A binder to this site on the DUF4185 domain-containing protein from Actinoplanes has to satisfy several kinds of chemistry at once. Methionines, valines and aromatic rings lie beside acidic side chains and exposed backbone groups, so covering nonpolar surface means also accommodating its polar neighbours. All structures and binding effects described here come from computation, and none has been measured.

Target sequence: MGWNTSVLFRQGVTADEAVDDLAITEFSGELVEAGQATGALKPEALYAADPGGWAQVWNPMMDLVMGWEPTDPGTALVVFFSSASSTYGFTLFTDGERIRHYVYADGVAVEDEGTPLPAEAEVPVPSWGPDEDFLWSIITAVTGLRYDAQLRYRVYPV

Starting binder sequence: LDESIQKLINVHNRYVADSLEEIRDFAEKEGGSEESQKQLRELIRDSIIVAIQLVPIILRVARFKQ

The two are predicted to dock like this:
Amino acid sequence: MGWNTSVLFRQGVTADEAVDDLAITEFSGELVEAGQATGALKPEALYAADPGGWAQVWNPMMDLVMGWEPTDPGTALVVFFSSASSTYGFTLFTDGERIRHYVYADGVAVEDEGTPLPAEAEVPVPSWGPDEDFLWSIITAVTGLRYDAQLRYRVYPV
Amino acid sequence: LDESIQKLINVHNRYVADSLEEIRDFAEKEGGSEESQKQLRELIRDSIIVAIQLVPIILRVARFKQ
Repeated sequence: MGWNTSVLFRQGVTADEAVDDLAITEFSGELVEAGQATGALKPEALYAADPGGWAQVWNPMMDLVMGWEPTDPGTALVVFFSSASSTYGFTLFTDGERIRHYVYADGVAVEDEGTPLPAEAEVPVPSWGPDEDFLWSIITAVTGLRYDAQLRYRVYPV
Repeated sequence: LDESIQKLINVHNRYVADSLEEIRDFAEKEGGSEESQKQLRELIRDSIIVAIQLVPIILRVARFKQ
């Protein structure tokens, strides 16, 4: 199946604050490992953590993260992965403005707005187009974070 | 209909068609057992989730069109 989920990163925001802007819910008391949080184990939940001063909220159904719009100053990054349909994208907001919006489907850019980030040129693009490695390079360039199998995520039912 | 949105629809329609074909093939070969029925239900569930994800993807693209 590959990666089939979405995530919102927000600078300077806690996991609870980021989730509160997305849904009416509460932390369930359950912590799950990174593989479960970034997968689709419970598709009707949000999975959140805030290492390194960045909230991250994973939304397997994509219905909340993909509808989010900036509510305060600062940097935010929305990313979605659909390996099953070869569709990937990210949107970067700085101080409430959308400064980059890139969507790639089946080897073709379908949205390509704003100035490309330097990191976009540093990752070799395979013949089938940008993929999960490309998006993770963007995440790392913006947030400094990498996928961390040791990170535990708070579960919020929705 | 915008060209970008049509491309996204086309890509997801291909996925749905491929998934339905896989579901049909699995059901014809694996019918009967409790384990086979569980695997079929999981395949259907996963295919539905991916198909449903098309909506928020298209809505984000449509929101940002000029």

The 66-residue minibinder meets the target with two helices. Helix 1 runs past the target's Ala84, Ser85, Asp106 and Val110. Helix 2 crosses the target's Met61, Met62 and Met66 and reaches the strands bearing Phe80, Arg98 and His101. Each round is compared with the running best, initially the starting design.

## Round 1: V61R

V61R is predicted to weaken binding severely. The binder's Val61, on helix 2, rests against the target's Glu111. An arginine might seem a natural partner for that acid, but the variant has no reliable docked structure. Possibly the long, charged side chain cannot fit where valine sits.

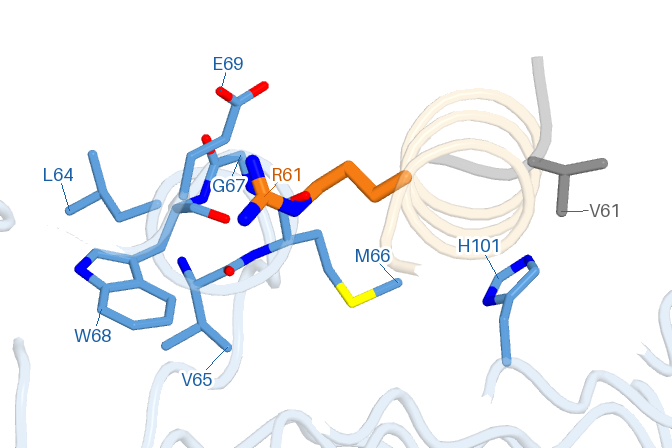
V61R laid onto the earlier design's pose, with the old side chain gray, the new one orange, and target residues including Met66, Glu69 and His101 blue. Each close-up shows one of several predicted models, with close polar atoms joined by dashes; the discussion ignores those that don't recur across predictions.

## Round 2: S4Y/R14H/Q53Y

Together, S4Y/R14H/Q53Y are predicted to weaken binding greatly. In the running best, Ser4 hydrogen-bonds to the target's Val110 backbone and Glu111, Arg14 pairs with its Asp106, and Gln53 hydrogen-bonds to its backbone at Asn4 and Pro60. Rings replace all these side chains, and with the resulting complex uncertain, the loss cannot be assigned to any one.

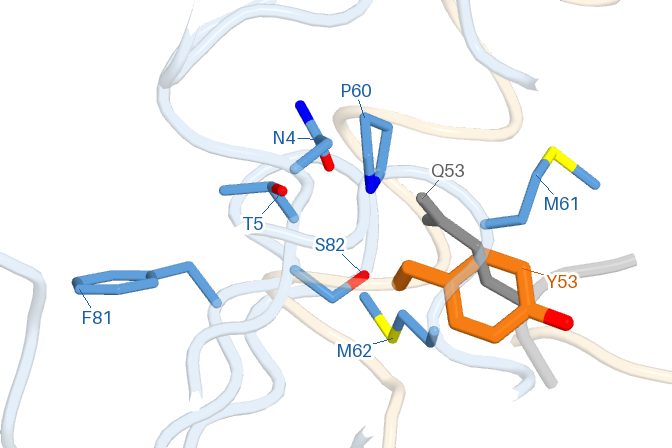
Q53Y overlaid on the earlier pose, near target Asn4, Pro60 and Met62.

## Round 3: E3P

E3P is predicted to strengthen binding and is carried forward. Neither residue makes a lasting target contact from this spot at the start of helix 1, and the binder's Leu8 even loses its packing against target Val110, so the contacts do not explain the gain. Proline often suits a helix's first turn, and removing an acid near an acidic surface might also help.

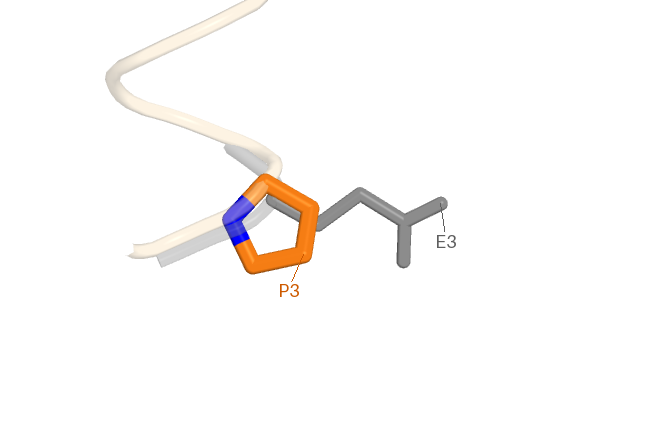
E3P, with no target residue close enough to be drawn.

## Round 4: F64L

Predicted binding is essentially unchanged by F64L, and Phe64 stays. Near the end of helix 2, its ring lies against the target's Thr91, Arg98 and His101. Leucine gives up Thr91, keeps the others and hydrogen-bonds through its own backbone to Arg98. An aromatic ring therefore appears optional here.

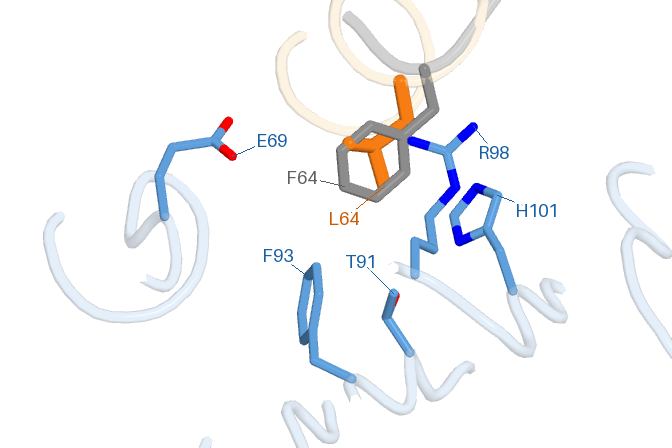
F64L beside target Thr91, Arg98 and His101.

## Round 5: Q53R

Q53R is predicted to weaken binding sharply. Like glutamine, arginine reaches from helix 2 to the target's backbone at Asn4 and Pro60 and touches Met62, and it adds contact with Met61. Elsewhere, though, binder Arg45 loses its hydrogen bond to target Ala40 and its packing against Leu41, while binder Ile49 leaves target Pro43. Accommodating the longer side chain may unseat this neighbouring stretch of helix.

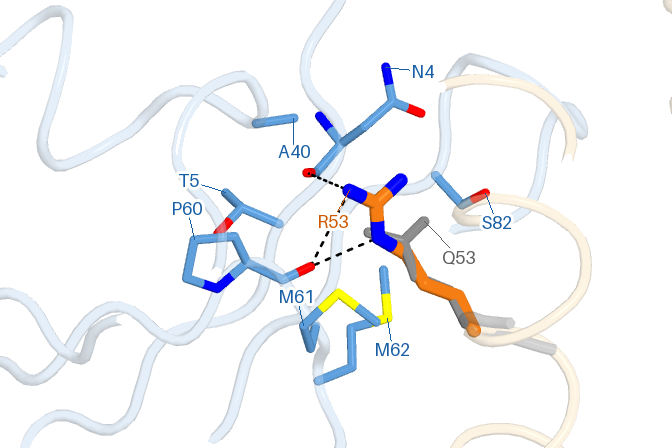
Q53R among target Asn4, Ala40, Pro60, Met61 and Met62.

## Round 6: Q53W

With Q53W, binding is again predicted to weaken greatly. The binder can no longer be placed with confidence, so the new contacts are unknown. A bulky indole probably cannot reproduce glutamine's close hydrogen bonding to the target's backbone.

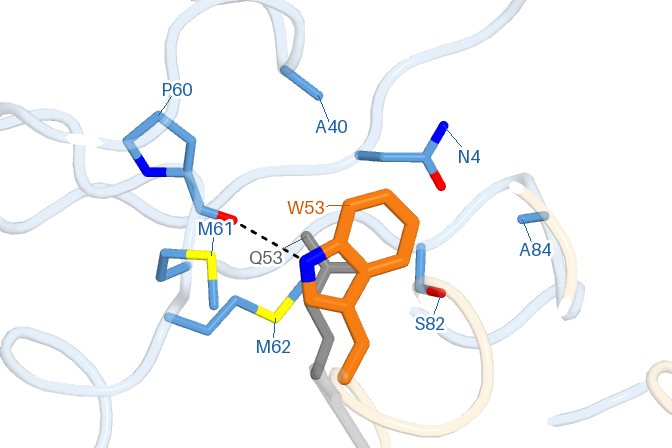
Q53W with target Asn4, Pro60, Met62 and Ser82.

## Round 7: V11L/I57Y/K65A

The combination V11L/I57Y/K65A is predicted to weaken binding drastically. Beforehand, binder Val11 touches target Ser85 and Asp106, Ile57 sits against the target's Met62 and Phe80, and Lys65 forms a salt bridge with its Glu111. Crowding or the lost charge pair could be responsible, but there is no dependable structure to distinguish them.

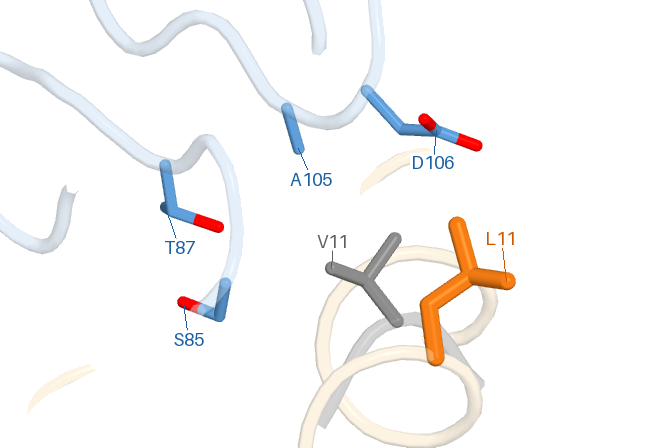
V11L superimposed on the earlier pose, near target Ser85, Thr87, Ala105 and Asp106.

## Round 8: V11Q

V11Q is predicted to weaken binding. On helix 1, valine's packing against target Ser85 and Asp106 gives way to a hydrogen bond with the Ser85 backbone. A polar group must shed water to make such a bond, and the return here seems too small to replace a compact nonpolar contact.

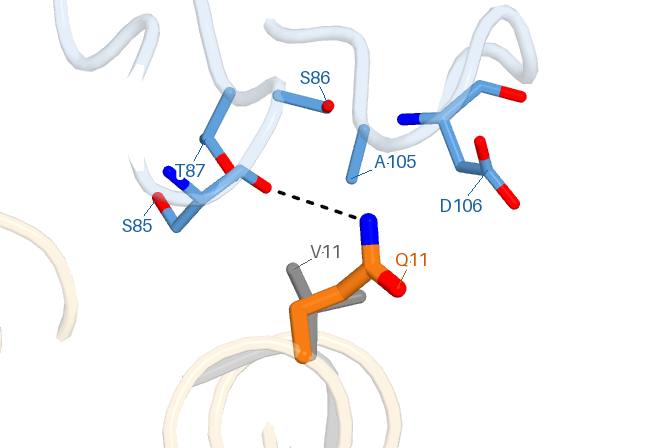
V11Q next to target Ser85, Thr87 and Asp106.

## Round 9: R63G

Binding is predicted to weaken with R63G. The binder's Arg63 forms a salt bridge with target Glu69, whereas glycine makes no persistent contact, and binder Arg60 also loses its hydrogen bond to target Thr91. Besides removing the charge pair, glycine may loosen the end of helix 2.

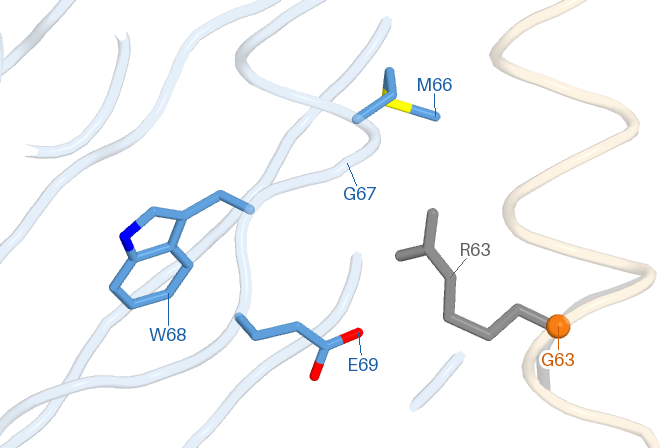
R63G facing target Met66, Gly67, Trp68 and Glu69.

## Round 10: F64Q

F64Q is predicted to weaken binding. Glutamine retains contact with target Arg98 and His101 and adds hydrogen bonding to Arg98, but no longer reaches Thr91. Binder Arg60 also loses target Val78 and Thr91, and binder Ile49 loses target Pro43. Since the similarly sized leucine is tolerated, nonpolar character appears to be what position 64 needs.

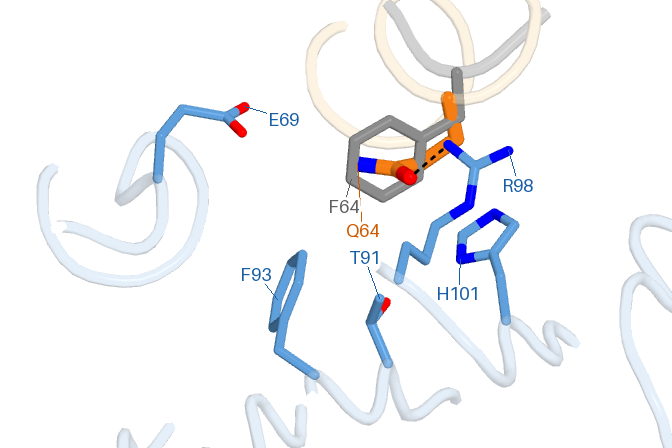
F64Q alongside target Thr91, Phe93, Arg98 and His101.

## Round 11: L8F/R45P/V61E

L8F/R45P/V61E is predicted to weaken binding severely, and no trustworthy complex emerges. Binder Leu8 only grazes the target around Val103 and Val110, while Arg45 hydrogen-bonds to the target's backbone at Ala40 and Leu41. Proline cannot make those bonds and may distort helix 2, and a glutamate replacing Val61 would face the like-charged target Glu111. Any of the substitutions could contribute.

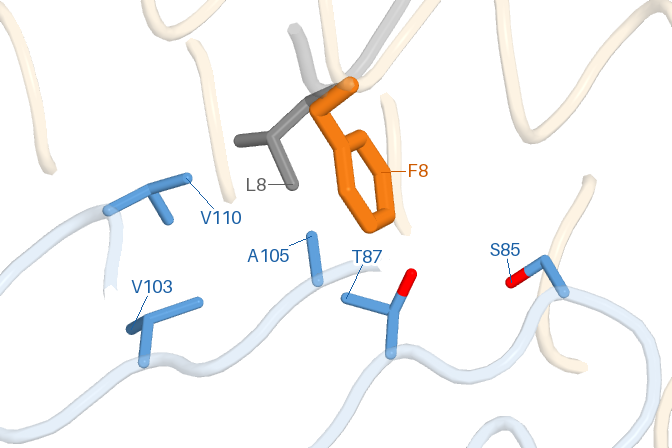
L8F laid onto the earlier pose, near target Thr87, Val103, Ala105 and Val110.

## Round 12: V11Q/Y15K/Q53F

For V11Q/Y15K/Q53F, the prediction is much weaker binding. The binder's placement becomes uncertain, but Lys15 removes the ring that rests on target Ala84, and the Phe53 side chain cannot hydrogen-bond to the target's backbone. V11Q is already unfavourable alone, and the other substitutions at binder position 53 make Q53F a further suspect.

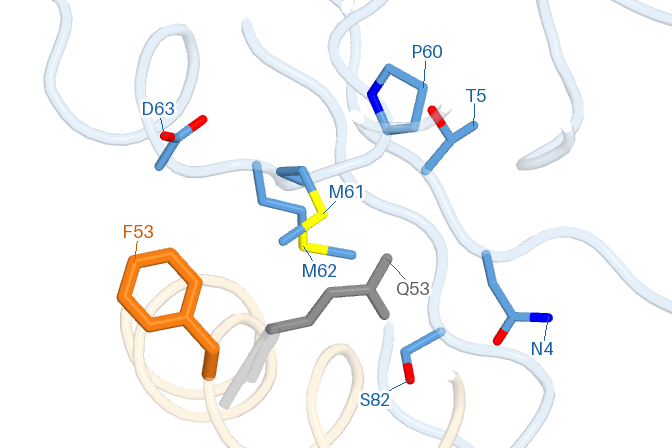
Q53F overlaid on the earlier pose, among target Asn4, Pro60, Met61 and Met62.

## Round 13: I49V

I49V leaves predicted binding about the same and is not kept. The shorter side chain on helix 2 loses target Pro43. Binder Arg45 loosens its hold on target Ala40 and Leu41, and binder Val11 leaves target Asp106, while binder Leu54 gains target Ser85. Either these shifts balance or the contacts involved matter little.

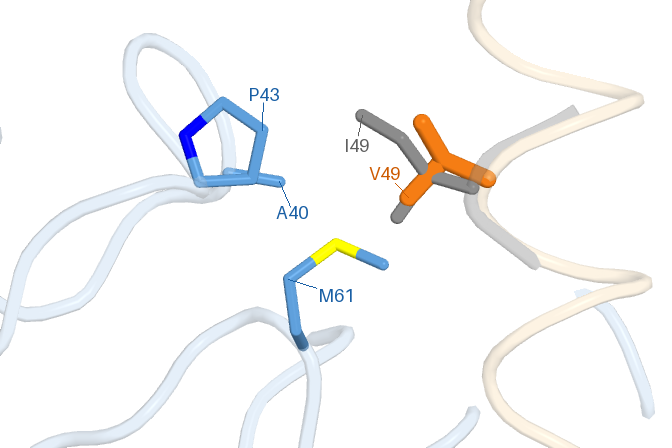
I49V near target Ala40, Pro43 and Met61.

## Round 14: R60M

R60M is predicted to strengthen binding greatly, and it joins E3P in the running best. From helix 2, Arg60 lies against target Met66 and Val78 and hydrogen-bonds to Thr91 and the Met66 backbone. Methionine gives up those bonds and nestles against the target's Met66, Phe80 and His101. This largely nonpolar patch probably prefers a flexible side chain that fills it without burying a charge.

The rest of the interface adjusts too. Binder Leu8 and Leu54 pick up target Val110 and Ser85, respectively, while binder Val11 eases away from target Ser85 and Asp106.

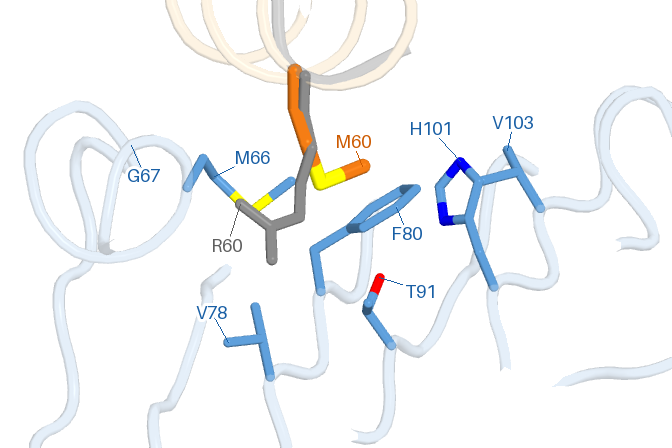
R60M amid target Met66, Val78, Phe80, Thr91 and His101.

## Round 15: V11S

V11S is predicted to weaken binding sharply. Binder Val11 now only brushes the target, and serine adds a hydrogen bond to target Asp106. The binder's Lys7 and His12 gain contacts with target Asp106 and Ser85, respectively, but its Leu8 and Leu54 lose their new packing. As with glutamine, polar contacts seem a poor exchange for nonpolar ones, although the size of the loss is hard to explain.

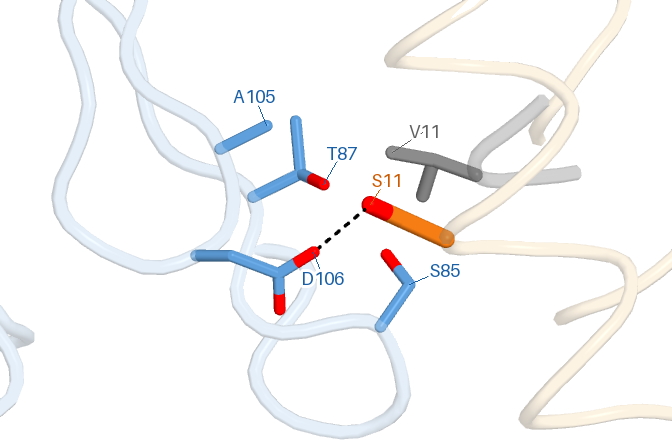
V11S with target Ser85, Thr87, Ala105 and Asp106.

## Round 16: I5V/Y15F/L20I

The helix 1 substitutions I5V/Y15F/L20I are predicted to strengthen binding, and all are carried forward. Where Tyr15 touches target Ala84, Phe15 covers Ser85 as well, and binder Val11 regains target Asp106. Binder positions 5 and 20 make no sustained target contact before or after, but could affect how the helices pack. No single substitution can be credited.

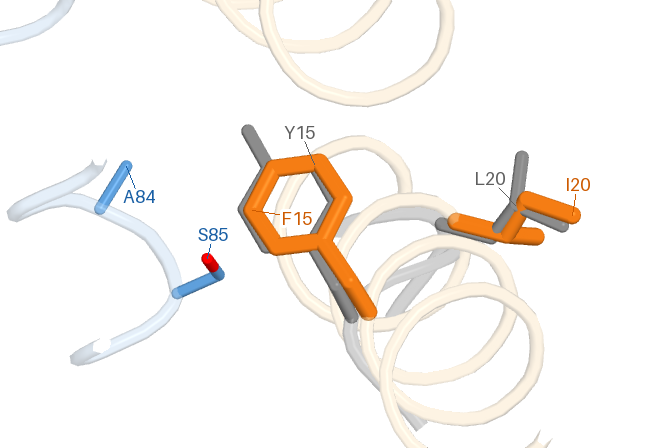
Y15F and L20I, with target Ala84 and Ser85.

## Round 17: P3E/R45E/P56Y

P3E/R45E/P56Y makes no appreciable difference to predicted binding, so the running best stands. Binder position 3 still has no stable contact, Glu45 loses arginine's hold on target Ala40 and Leu41, and Tyr56 keeps proline's contacts with target Met62 and Asp63 but not Met66. Binder Ile57 picks up that methionine, Met60 shifts from the target's His101 to its Phe80, and binder Val11 leaves target Asp106. Because P3E undoes a favourable substitution, the tie may conceal opposing effects.

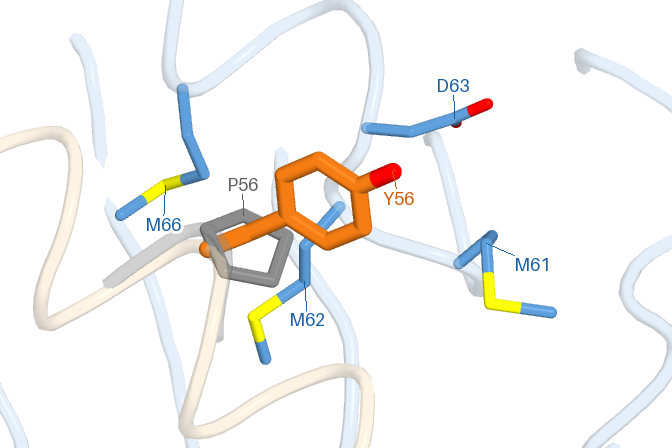
P56Y against target Met61, Met62, Asp63 and Met66.

## Round 18: R14F

With R14F, predicted binding holds level, and the substitution is not retained. Binder Arg14 forms a salt bridge from helix 1 to target Asp106, while phenylalanine finds no regular partner. That charge pair apparently contributes little, as is common for salt bridges exposed to water.

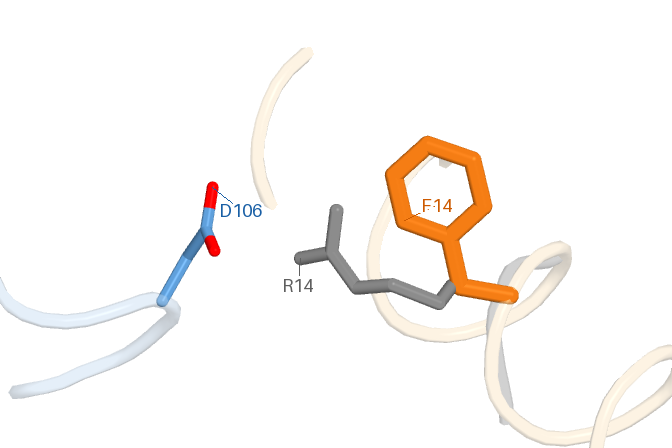
R14F near target Asp106.

## What the target wants

The best design overall is that of round 16. It differs from the start by E3P/I5V/Y15F/L20I/R60M and is predicted to bind much more strongly, with a confidently modelled interface.

Final binder sequence: LDPSVQKLINVHNRFVADSIEEIRDFAEKEGGSEESQKQLRELIRDSIIVAIQLVPIILMVARFKQ

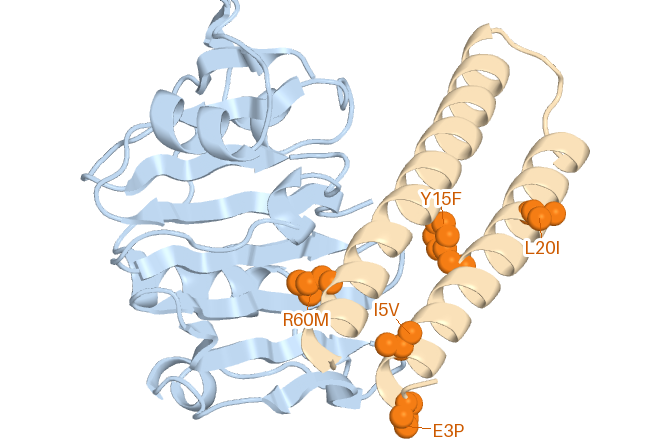
The final complex, with the target pale blue, the binder pale orange and side chains that differ from the start as orange spheres.

The predictions favor a largely nonpolar face on helix 2. The clearest gain is methionine over arginine at binder position 60, against target Met66 and His101. Nearby, the binder's Ile57 covers target Met62 and Phe80, and its position 64 takes phenylalanine or leucine in preference to glutamine. Among the binder's polar residues, the predictions support keeping Gln53 against the target's backbone and Arg63 opposite its Glu69, whereas Arg14 appears replaceable.

On helix 1, they favor proline at position 3, a compact nonpolar valine at 11, and Val5, Phe15 and Ile20 as a set. They argue against larger side chains at binder position 53, arginine in place of Val61, glycine at 63, and polar residues at 11 or 64, even when these add a hydrogen bond.